The starting design was an antibody Fv directed at Immunity protein 50 from Paenibacillus. All structures and binding outcomes described here were computed, and none was measured experimentally.

Target sequence: MKITTFIEEFDLHDSLLENISINGEKLVLDIDLCNWRQKNYSPEEDEMKVIKVTFENVQNYHLDSTNDTVDSDSILEISCTDVDSSSTSKDIKIVFEGEGDIKIMTFRSDNVTVE

Starting Fv: VH: EVQLQESGPSLVKPSQTLSLTCSVTGDGIFIHILSWIRKFPGNKLEYMGYIGYAGNTYYHPSLKSRISITRDTSKNQHYLQLSSVTTEDTATYYCANLHRNYWGEGTLVTVSA VL: DIVLTQSPATLSVTPGDSVSLSCRASQSVGTLLHWYQQKSHESPRLLIKYANIARSGIPSRFSGSGSGTDFTLSINSVETEDFGMYFCQQRRIQPWTFGGGTKLEIK

Folding the sequences together gives this model.
């Protein structure tokens, strides 16, 4: 899906970032999603749901942190900005918090899958 | 950082109601989500149930007729009640948030005449 | 209920040995299986989450593997601090269940 579609469809606030892995041009995030924040949530569903989010064609990956591991870090926000008017790529920023540290992940990507 | 502490009586007589409190310090949304786990003599662990973000509860089917999990969000406290106890309910009781991996220290409850 | 069967029940080893602990589920749990260590008079300590992801701060000698119904916790070169109980837990289907545990003890 498009990056903007992903950001609109998924409310990642308070969701837990469980793993970060980079395989070539793919960035994979394992997330324990706060399902209760999602727009189609019903009380019959589990409140937390494990998802795998894969960003494709990743460029310019940077993690502003003293170490690149996570321990159920809380996602505070995800946002994106246009690269230019003709590009399908977005510059993506994910802010998360763990063990008293604010961590900022930035990268460029044009496509994301959720499974 | 979140801290959990169980409190309540260490000795309960058969047929009485076991009542435990879990006091939570800290902040964040996960302080309202809590599970109760017990460890029997012989090192067996049992997941008893939980209270979720919206206040919905889940109870282990074997306990459903005698367990109650509640909370008071104004006091940051969670409560376990287990009615009609027998000596088989003797265990160390823990409160925990299993998503953030917060555990209390545990409290031993002995059910004895 | 999903039954988790851990084997062996007791594992007696000398420090420096490498060991593997088994956890088998009565039906598939995917990768929603976690490993805990518990020493006497302590709360359970999460070691491995989601079958193979070591928690931050866990020594590298601990690793997990498996998916579906068959899972392994490996400890390369056991240290004296590693003796205690080890439990697996599934979180795919309520009620969430624990295995019966493996006691790792000094020979």
């Amino acid at each position: 899906m498009k990056i903007t579609t992903f950001i609109e469809e998924f409310d990642l606030h308070d969701s837990l970032l469980e793993n970060i892995s980079i395989n070539g041009e793919k960035l994979v995030l394992d997330i324990d999603l706060c399902n209760w924040r999602q727009k189609n949530y019903s009380p019959e569903e589990d409140e937390m749901k494990v998802i795998k989010v894969t960003f494709e064609n990743v460029q310019n990956y940077h993690l502003d942190s003293t170490n690149d591991t996570v321990d159920s870090d809380s996602i505070l926000e995800i946002s994106c900005t246009d690269v230019d008017s003709s590009s399908t790529s977005k510059d993506i920023k994910i802010v998360f918090e763990g063990e008293g540290d604010i961590k900022i992940m930035t990268f460029r990507s044009d496509n994301v899958t959720v499974e | 950082e979140v801290q959990l502490q169980e409190s309540g009586p260490s000795l309960v007589k058969p047929s009485q109601t076991l009542s435990l409190t879990c006091s939570v310090t800290g902040d964040g949304i996960f302080i309202h989500i809590l599970s109760w786990i017990r460890k029997f003599p012989g090192n067996k662990l049992e997941y008893m149930g939980y209270i979720g973000y919206a206040g919905n509860t889940y109870y282990h089917p074997s306990l459903k007729s005698r367990i109650s999990i509640t909370r008071d969000t104004s006091k940051n406290q969670h409560y376990l009640q287990l009615s009609s106890v027998t000596t088989e309910d003797t265990a160390t009781y823990y409160c925990a948030n299993l998503h953030r991996n917060y555990w209390g220290e545990g409290t031993l409850v002995t059910v004895s005449a | 209920d999903i039954v988790l069967t851990q084997s062996p029940a007791t594992l007696s080893v000398t420090p420096g040995d490498s060991v593997s602990l088994s956890c088998r589920a009565s039906q598939s749990v995917g990768t929603l299986l976690h490993w805990y260590q518990q020493k006497s008079h302590e709360s359970p300590r999460l070691l491995i989450k989601y079958a193979n992801i070591a928690r931050s701060g866990i020594p590298s000698r601990f690793s997990g593997s498996g998916s579906g119904t068959d899972f392994t916790l490996s400890i390369n070169s056991v240290e004296t601090e590693d003796f205690g109980m080890y439990f697996c837990q599934q979180r795919r289907i309520q009620p969430w269940t624990f295995g019966g545990g493996t006691k790792l003890e000094i020979k």

Residues are numbered sequentially along each chain. HC and LC mark the binder's heavy and light chains, and unprefixed residues belong to the target.

HC Ile29, Phe30, Ile33 and Tyr53 gathered around Trp36, with HC Phe30 also covering Leu16 and Met48. The backbone of HC residues 53 and 54 hydrogen-bonded to Glu47, HC His99 to Asp32, and HC Arg100 to Ser74. LC Lys49 formed salt bridges with Glu18 and Asp71, and LC Arg55 with Asp71. LC Leu32 and Tyr50 lay against Val50, and LC Ile53 against Asn19. This design served as the first reference.

## Step 1: HC 53 and 56

With HC Y53L/N56P, the binder was predicted to bind more tightly. In CDR-H2, HC Leu53 kept the tyrosine's contact with Trp36 and its backbone hydrogen bond to Glu47. HC Asn56 had only grazed Pro43, whereas the proline rested against Glu47 and may have stiffened the loop. LC Lys49 lost its hydrogen bond to Ser72. Both replacements entered the reference.

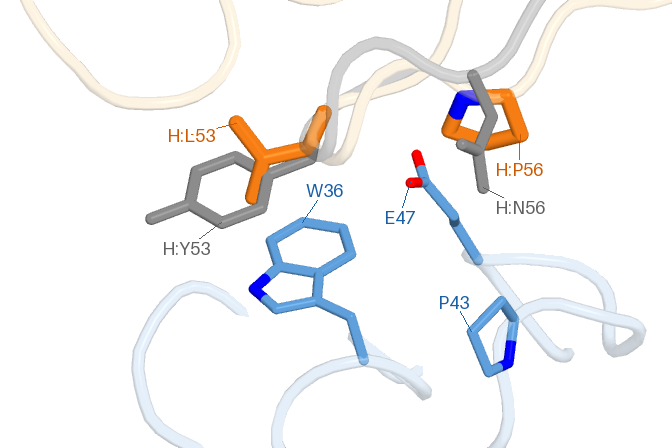
HC Y53L/N56P near Trp36, Pro43 and Glu47, with old side chains in gray, new ones in orange and target residues in blue. The close-ups each come from a single predicted structure, whose polar contacts are dashed; the text goes by what most predictions agree on, which may be fewer bonds.

## Step 2: HC 55 and 56, LC 53

HC G55R/P56N with LC I53T likely disfavored complex formation by a wide margin. HC Gly55 had brushed Glu47, but the arginine found no stable partner. HC Asn56 exchanged the proline's packing for a hydrogen bond to Glu47, and LC Thr53 still met Asn19. These modest contact changes did not explain so large a decline, although losing both glycine and proline may have altered the loop's preferred shape. The reference was retained.

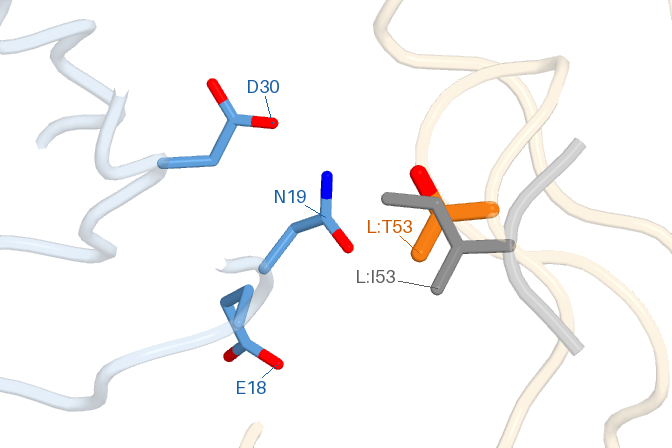
LC I53T near Glu18, Asn19 and Asp30.

## Step 3: HC 54, LC 53

The HC A54L, LC I53L variant showed better predicted binding. HC Ala54 had offered only a backbone hydrogen bond to Glu47. Leucine preserved it and added packing against Tyr41 and Glu47, plausibly by covering nonpolar surface beyond alanine's reach. LC Leu53 stayed against Asn19, and LC Lys49 regained its bond to Ser72. Both replacements were carried forward.

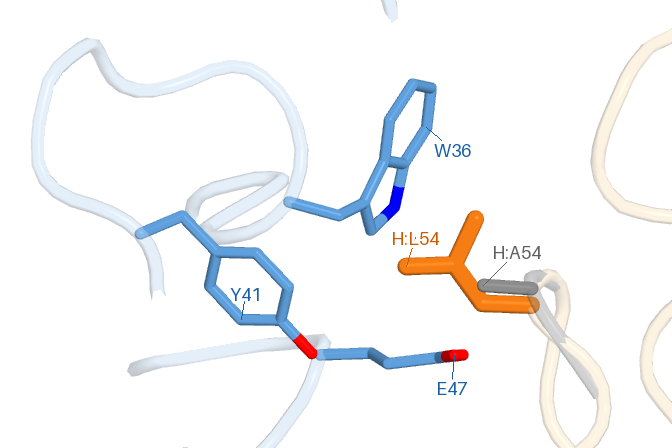
HC A54L with Trp36, Tyr41 and Glu47.

## Step 4: HC 52, LC 49

HC G52Y with LC K49D amounted to a major downgrade in predicted binding. The variant could not be placed reliably on the target and was dropped. LC Lys49, a framework residue, had paired with Glu18 and Asp71, which an aspartate would be expected to repel. Tyrosine also added considerable bulk where HC Gly52 had just reached Glu47.

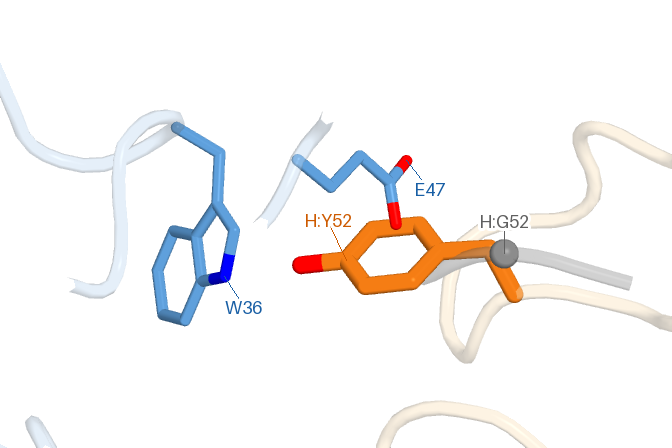
HC G52Y overlaid on the reference pose, with Trp36 and Glu47.

## Step 5: HC 30 and 100

The main effect of HC F30S/R100A was a much weaker predicted interaction. No dependable binding geometry emerged. In the reference, HC Phe30 in CDR-H1 covered Leu16 and Met48, while HC Arg100 in CDR-H3 lay against Leu16 and hydrogen-bonded to Ser74. Shortening both probably uncovered this hydrophobic patch, and neither replacement was kept.

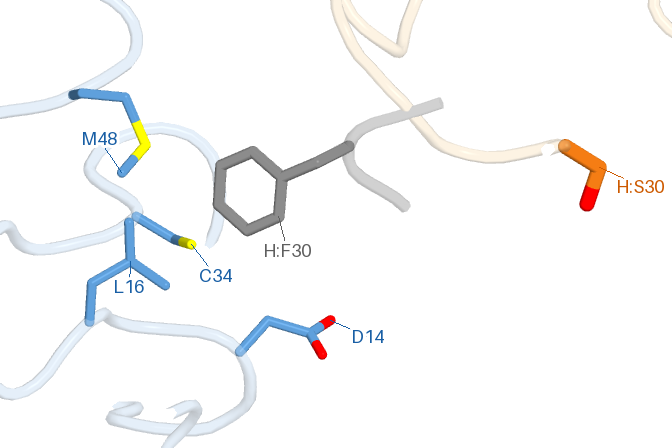
HC F30S overlaid on the reference pose, with Asp14, Leu16, Cys34 and Met48.

## Step 6: HC 30, LC 53

With HC F30N and LC L53R, the binder was predicted to bind far less tightly. Its position on the target became uncertain. Asparagine is a small, polar substitute for a ring lying on Leu16 and Met48, and arginine put a long, charged chain where LC Leu53 had met Asn19. Either could have contributed, and the reference stood.

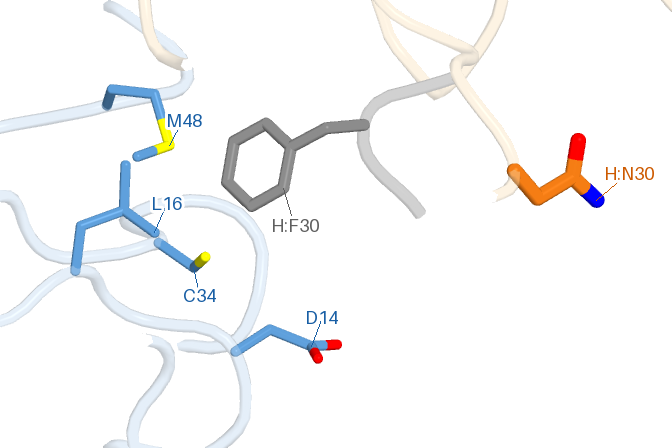
HC F30N superposed on the reference pose beside Asp14, Leu16, Cys34 and Met48.

## Step 7: HC 52 and 55, LC 32

HC G52Y/G55S with LC L32N likely disfavored complex formation strongly. The variant had no well-defined pose and was set aside. Both HC glycines had lain at the edge of Glu47, where side chains might crowd or distort CDR-H2. LC Asn32 also put a polar group in place of the leucine that had covered Val50.

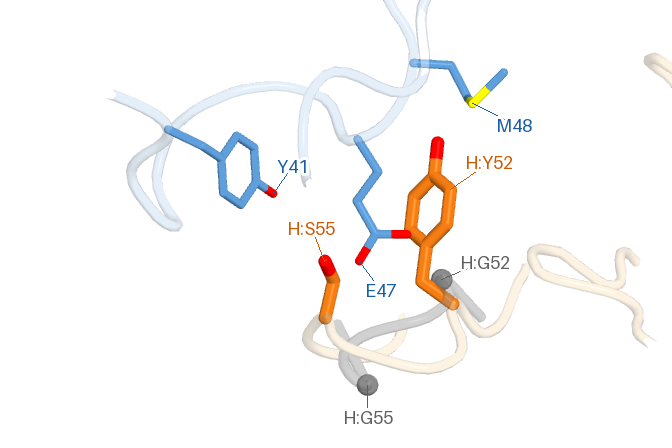
HC G52Y/G55S overlaid on the reference pose, with Tyr41, Glu47 and Met48.

## Step 8: HC 53, LC 52 and 92

The HC L53V, LC N52T/R92Q variant showed improved predicted binding. HC Val53 maintained the contact with Trp36 and the backbone bond to Glu47, and neighboring HC Leu54 now reached Trp36 as well. The shorter valine may have let the loop settle closer. Neither LC position made a persistent target contact before or after, although indirect effects could not be excluded. All three replacements entered the reference.

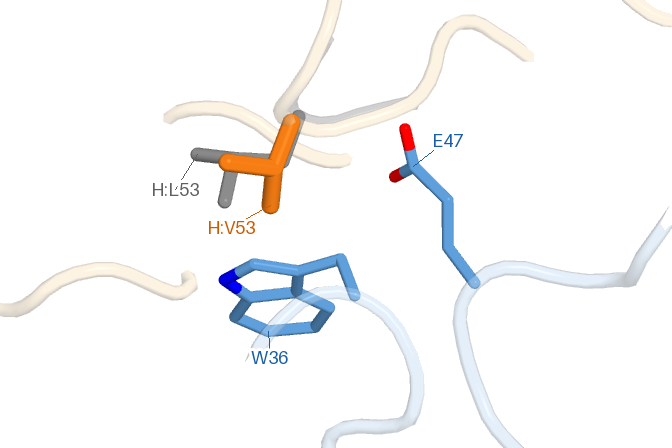
HC L53V with Trp36 and Glu47.

## Step 9: HC 54, LC 53 and 55

HC L54I with LC L53I/R55L was a downgrade in predicted binding. HC Ile54 kept Trp36 and the backbone bond but no longer packed against Tyr41 or Glu47, suggesting that leucine's branching fitted better. LC Leu55 gave up the arginine's salt bridge and scarcely reached Asp71. LC Ile53 remained on Asn19, and LC Lys49 gained packing against Glu18. The reference was unchanged.

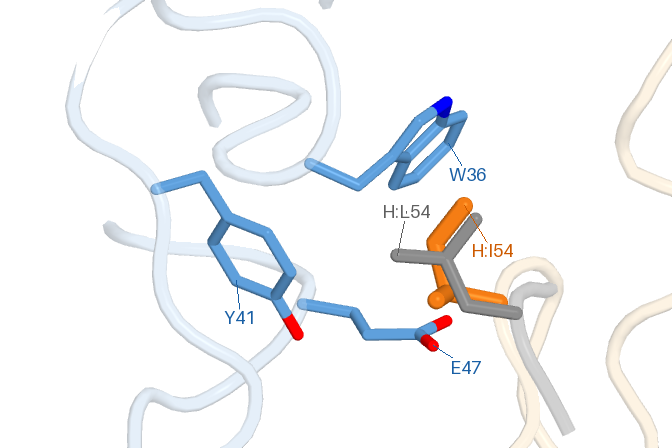
HC L54I with Trp36, Tyr41 and Glu47.

## Step 10: HC 54, LC 53

The net effect of HC L54S with LC L53T was a weaker predicted interaction. HC Ser54 added a hydrogen bond to Glu47 but lost the leucine's packing against Trp36, Tyr41 and Glu47. LC Thr53 only skimmed Glu18 and Asn19, and LC Ser56 lost a backbone bond to Asp71. The new polar contact apparently did not offset these losses, and the variant was discarded.

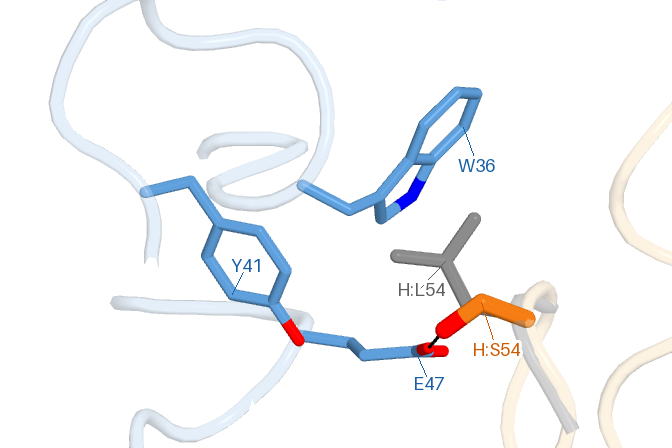
HC L54S with Trp36, Tyr41 and Glu47.

## Step 11: HC 30 and 99, LC 49

With HC F30I/H99T and LC K49R, the binder was expected to bind much less tightly. No reliable pose was obtained. HC Phe30 and His99 had both touched Met48, and the histidine had hydrogen-bonded to Asp32, contacts that shorter side chains might miss. LC Arg49 preserved the charge facing Glu18 and Asp71 but changed its geometry. None of the replacements was adopted.

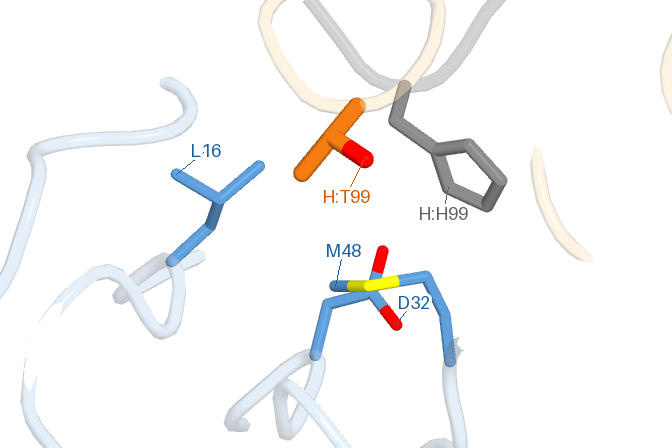
HC H99T with Leu16, Asp32 and Met48.

## Step 12: HC 30, LC 53

HC F30I with LC L53V likely disfavored complex formation severely. Although both replacements were hydrophobic, the binding geometry was unresolved. Isoleucine may lack the reach and flat face that let HC Phe30 span Leu16 and Met48, though shortening LC Leu53 beside Asn19 could also have mattered. The reference was kept.

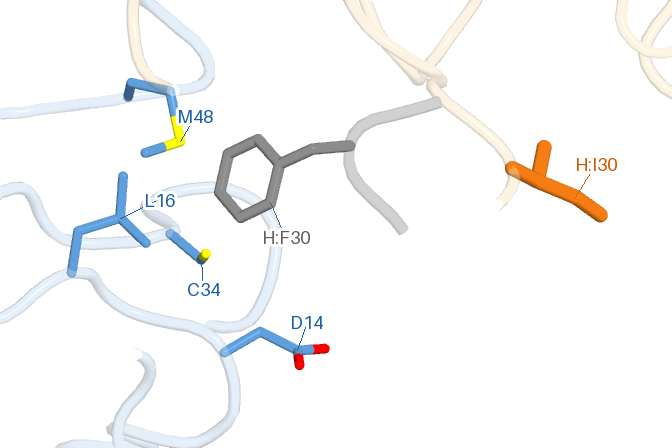
HC F30I overlaid on the reference pose, with Asp14, Leu16, Cys34 and Met48.

## Step 13: HC 30 and 52, LC 53

The HC F30Y/G52Y, LC L53I variant showed much poorer predicted binding. HC Tyr30 still covered Leu16 and Met48 and added a hydrogen bond to the Asp14 backbone. HC Tyr52 pressed against Glu47, and LC Ile53 stayed on Asn19. Elsewhere, HC Leu54 lost Tyr41, LC Lys49 its bond to Ser72, and LC Ser56 its backbone bond to Asp71. The added bulk may have shifted the whole Fv, and the variant was rejected.

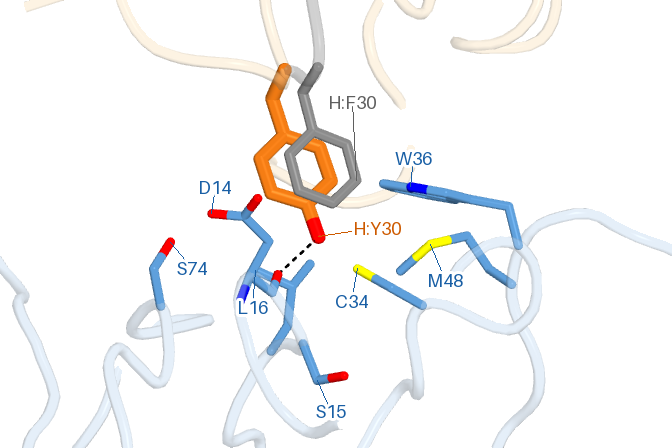
HC F30Y with Asp14, Ser15, Leu16, Cys34, Trp36, Met48 and Ser74.

## Step 14: HC 30, LC 50

HC F30I with LC Y50D represented a large downgrade in predicted binding. The complex could not be modelled with confidence. Besides removing the ring over Leu16 and Met48, the pair replaced LC Tyr50, which had lain against Glu18 and Val50. Aspartate would cover less of the valine and probably repel the glutamate. The reference remained in place.

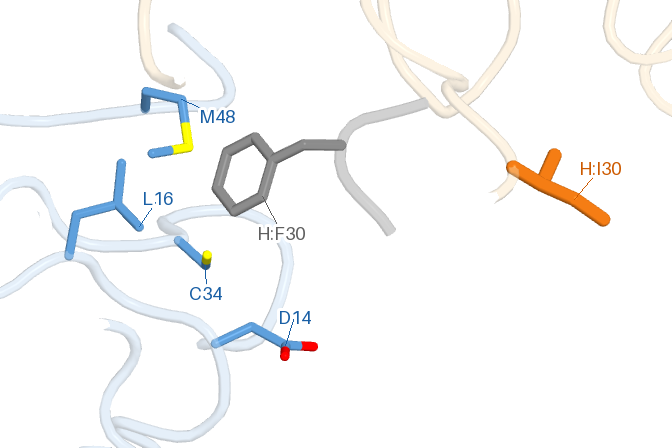
HC F30I superposed on the reference pose beside Asp14, Leu16, Cys34 and Met48.

## Step 15: HC 54, LC 49 and 50

The overall effect of HC L54Q with LC K49H/Y50F was to weaken the predicted interaction. HC Gln54 held on to Glu47 but lost Trp36 and Tyr41. LC His49, shorter than lysine and mostly neutral, lost the salt bridges and made only marginal contact with Glu18 and Ser72. LC Phe50 preserved the tyrosine's packing, and LC Arg55 gained a hydrogen bond to Ser72. The replacements were not retained.

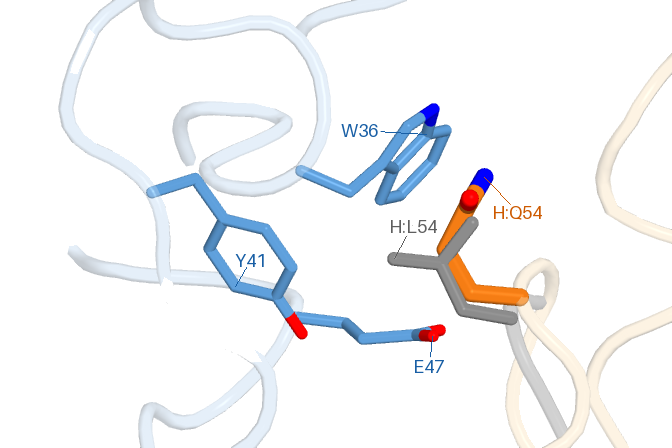
HC L54Q with Trp36, Tyr41 and Glu47.

## Final design and target preferences

The best design was the reference from step 8, carrying HC Y53V/A54L/N56P and LC N52T/I53L/R92Q. It had a confidently modelled interface and far better predicted binding than the start.

Final Fv: VH: EVQLQESGPSLVKPSQTLSLTCSVTGDGIFIHILSWIRKFPGNKLEYMGYIGVLGPTYYHPSLKSRISITRDTSKNQHYLQLSSVTTEDTATYYCANLHRNYWGEGTLVTVSA VL: DIVLTQSPATLSVTPGDSVSLSCRASQSVGTLLHWYQQKSHESPRLLIKYATLARSGIPSRFSGSGSGTDFTLSINSVETEDFGMYFCQQRQIQPWTFGGGTKLEIK

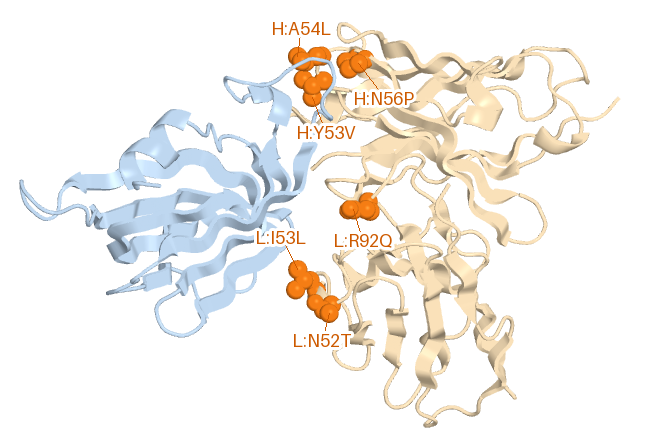
The final complex, with the target in pale blue, the binder in pale orange and side chains that differ from the start as orange spheres.

Because replacements were always combined, preferences at single positions remain inferences. The predictions favored hydrophobic coverage of Trp36 by HC Ile29, Ile33, a compact Val53 and Leu54, with the leucine extending to Tyr41. Backbone hydrogen bonds and HC Pro56 held Glu47. Over Leu16 and Met48 they favored HC Phe30, supported by HC His99 and Arg100, which also bonded to Asp32 and Ser74. On the light chain, they favored positive charge from LC Lys49 and Arg55 across Glu18 and Asp71, LC Leu32 and an aromatic ring at LC 50 against Val50, and LC Leu53 beside Asn19.

The predictions argued against replacing HC Phe30, adding side chains at HC Gly52 or Gly55, trading the packing of HC Leu54 for polar contacts, or placing acidic residues at LC 49 or 50, opposite the target's own negative charge.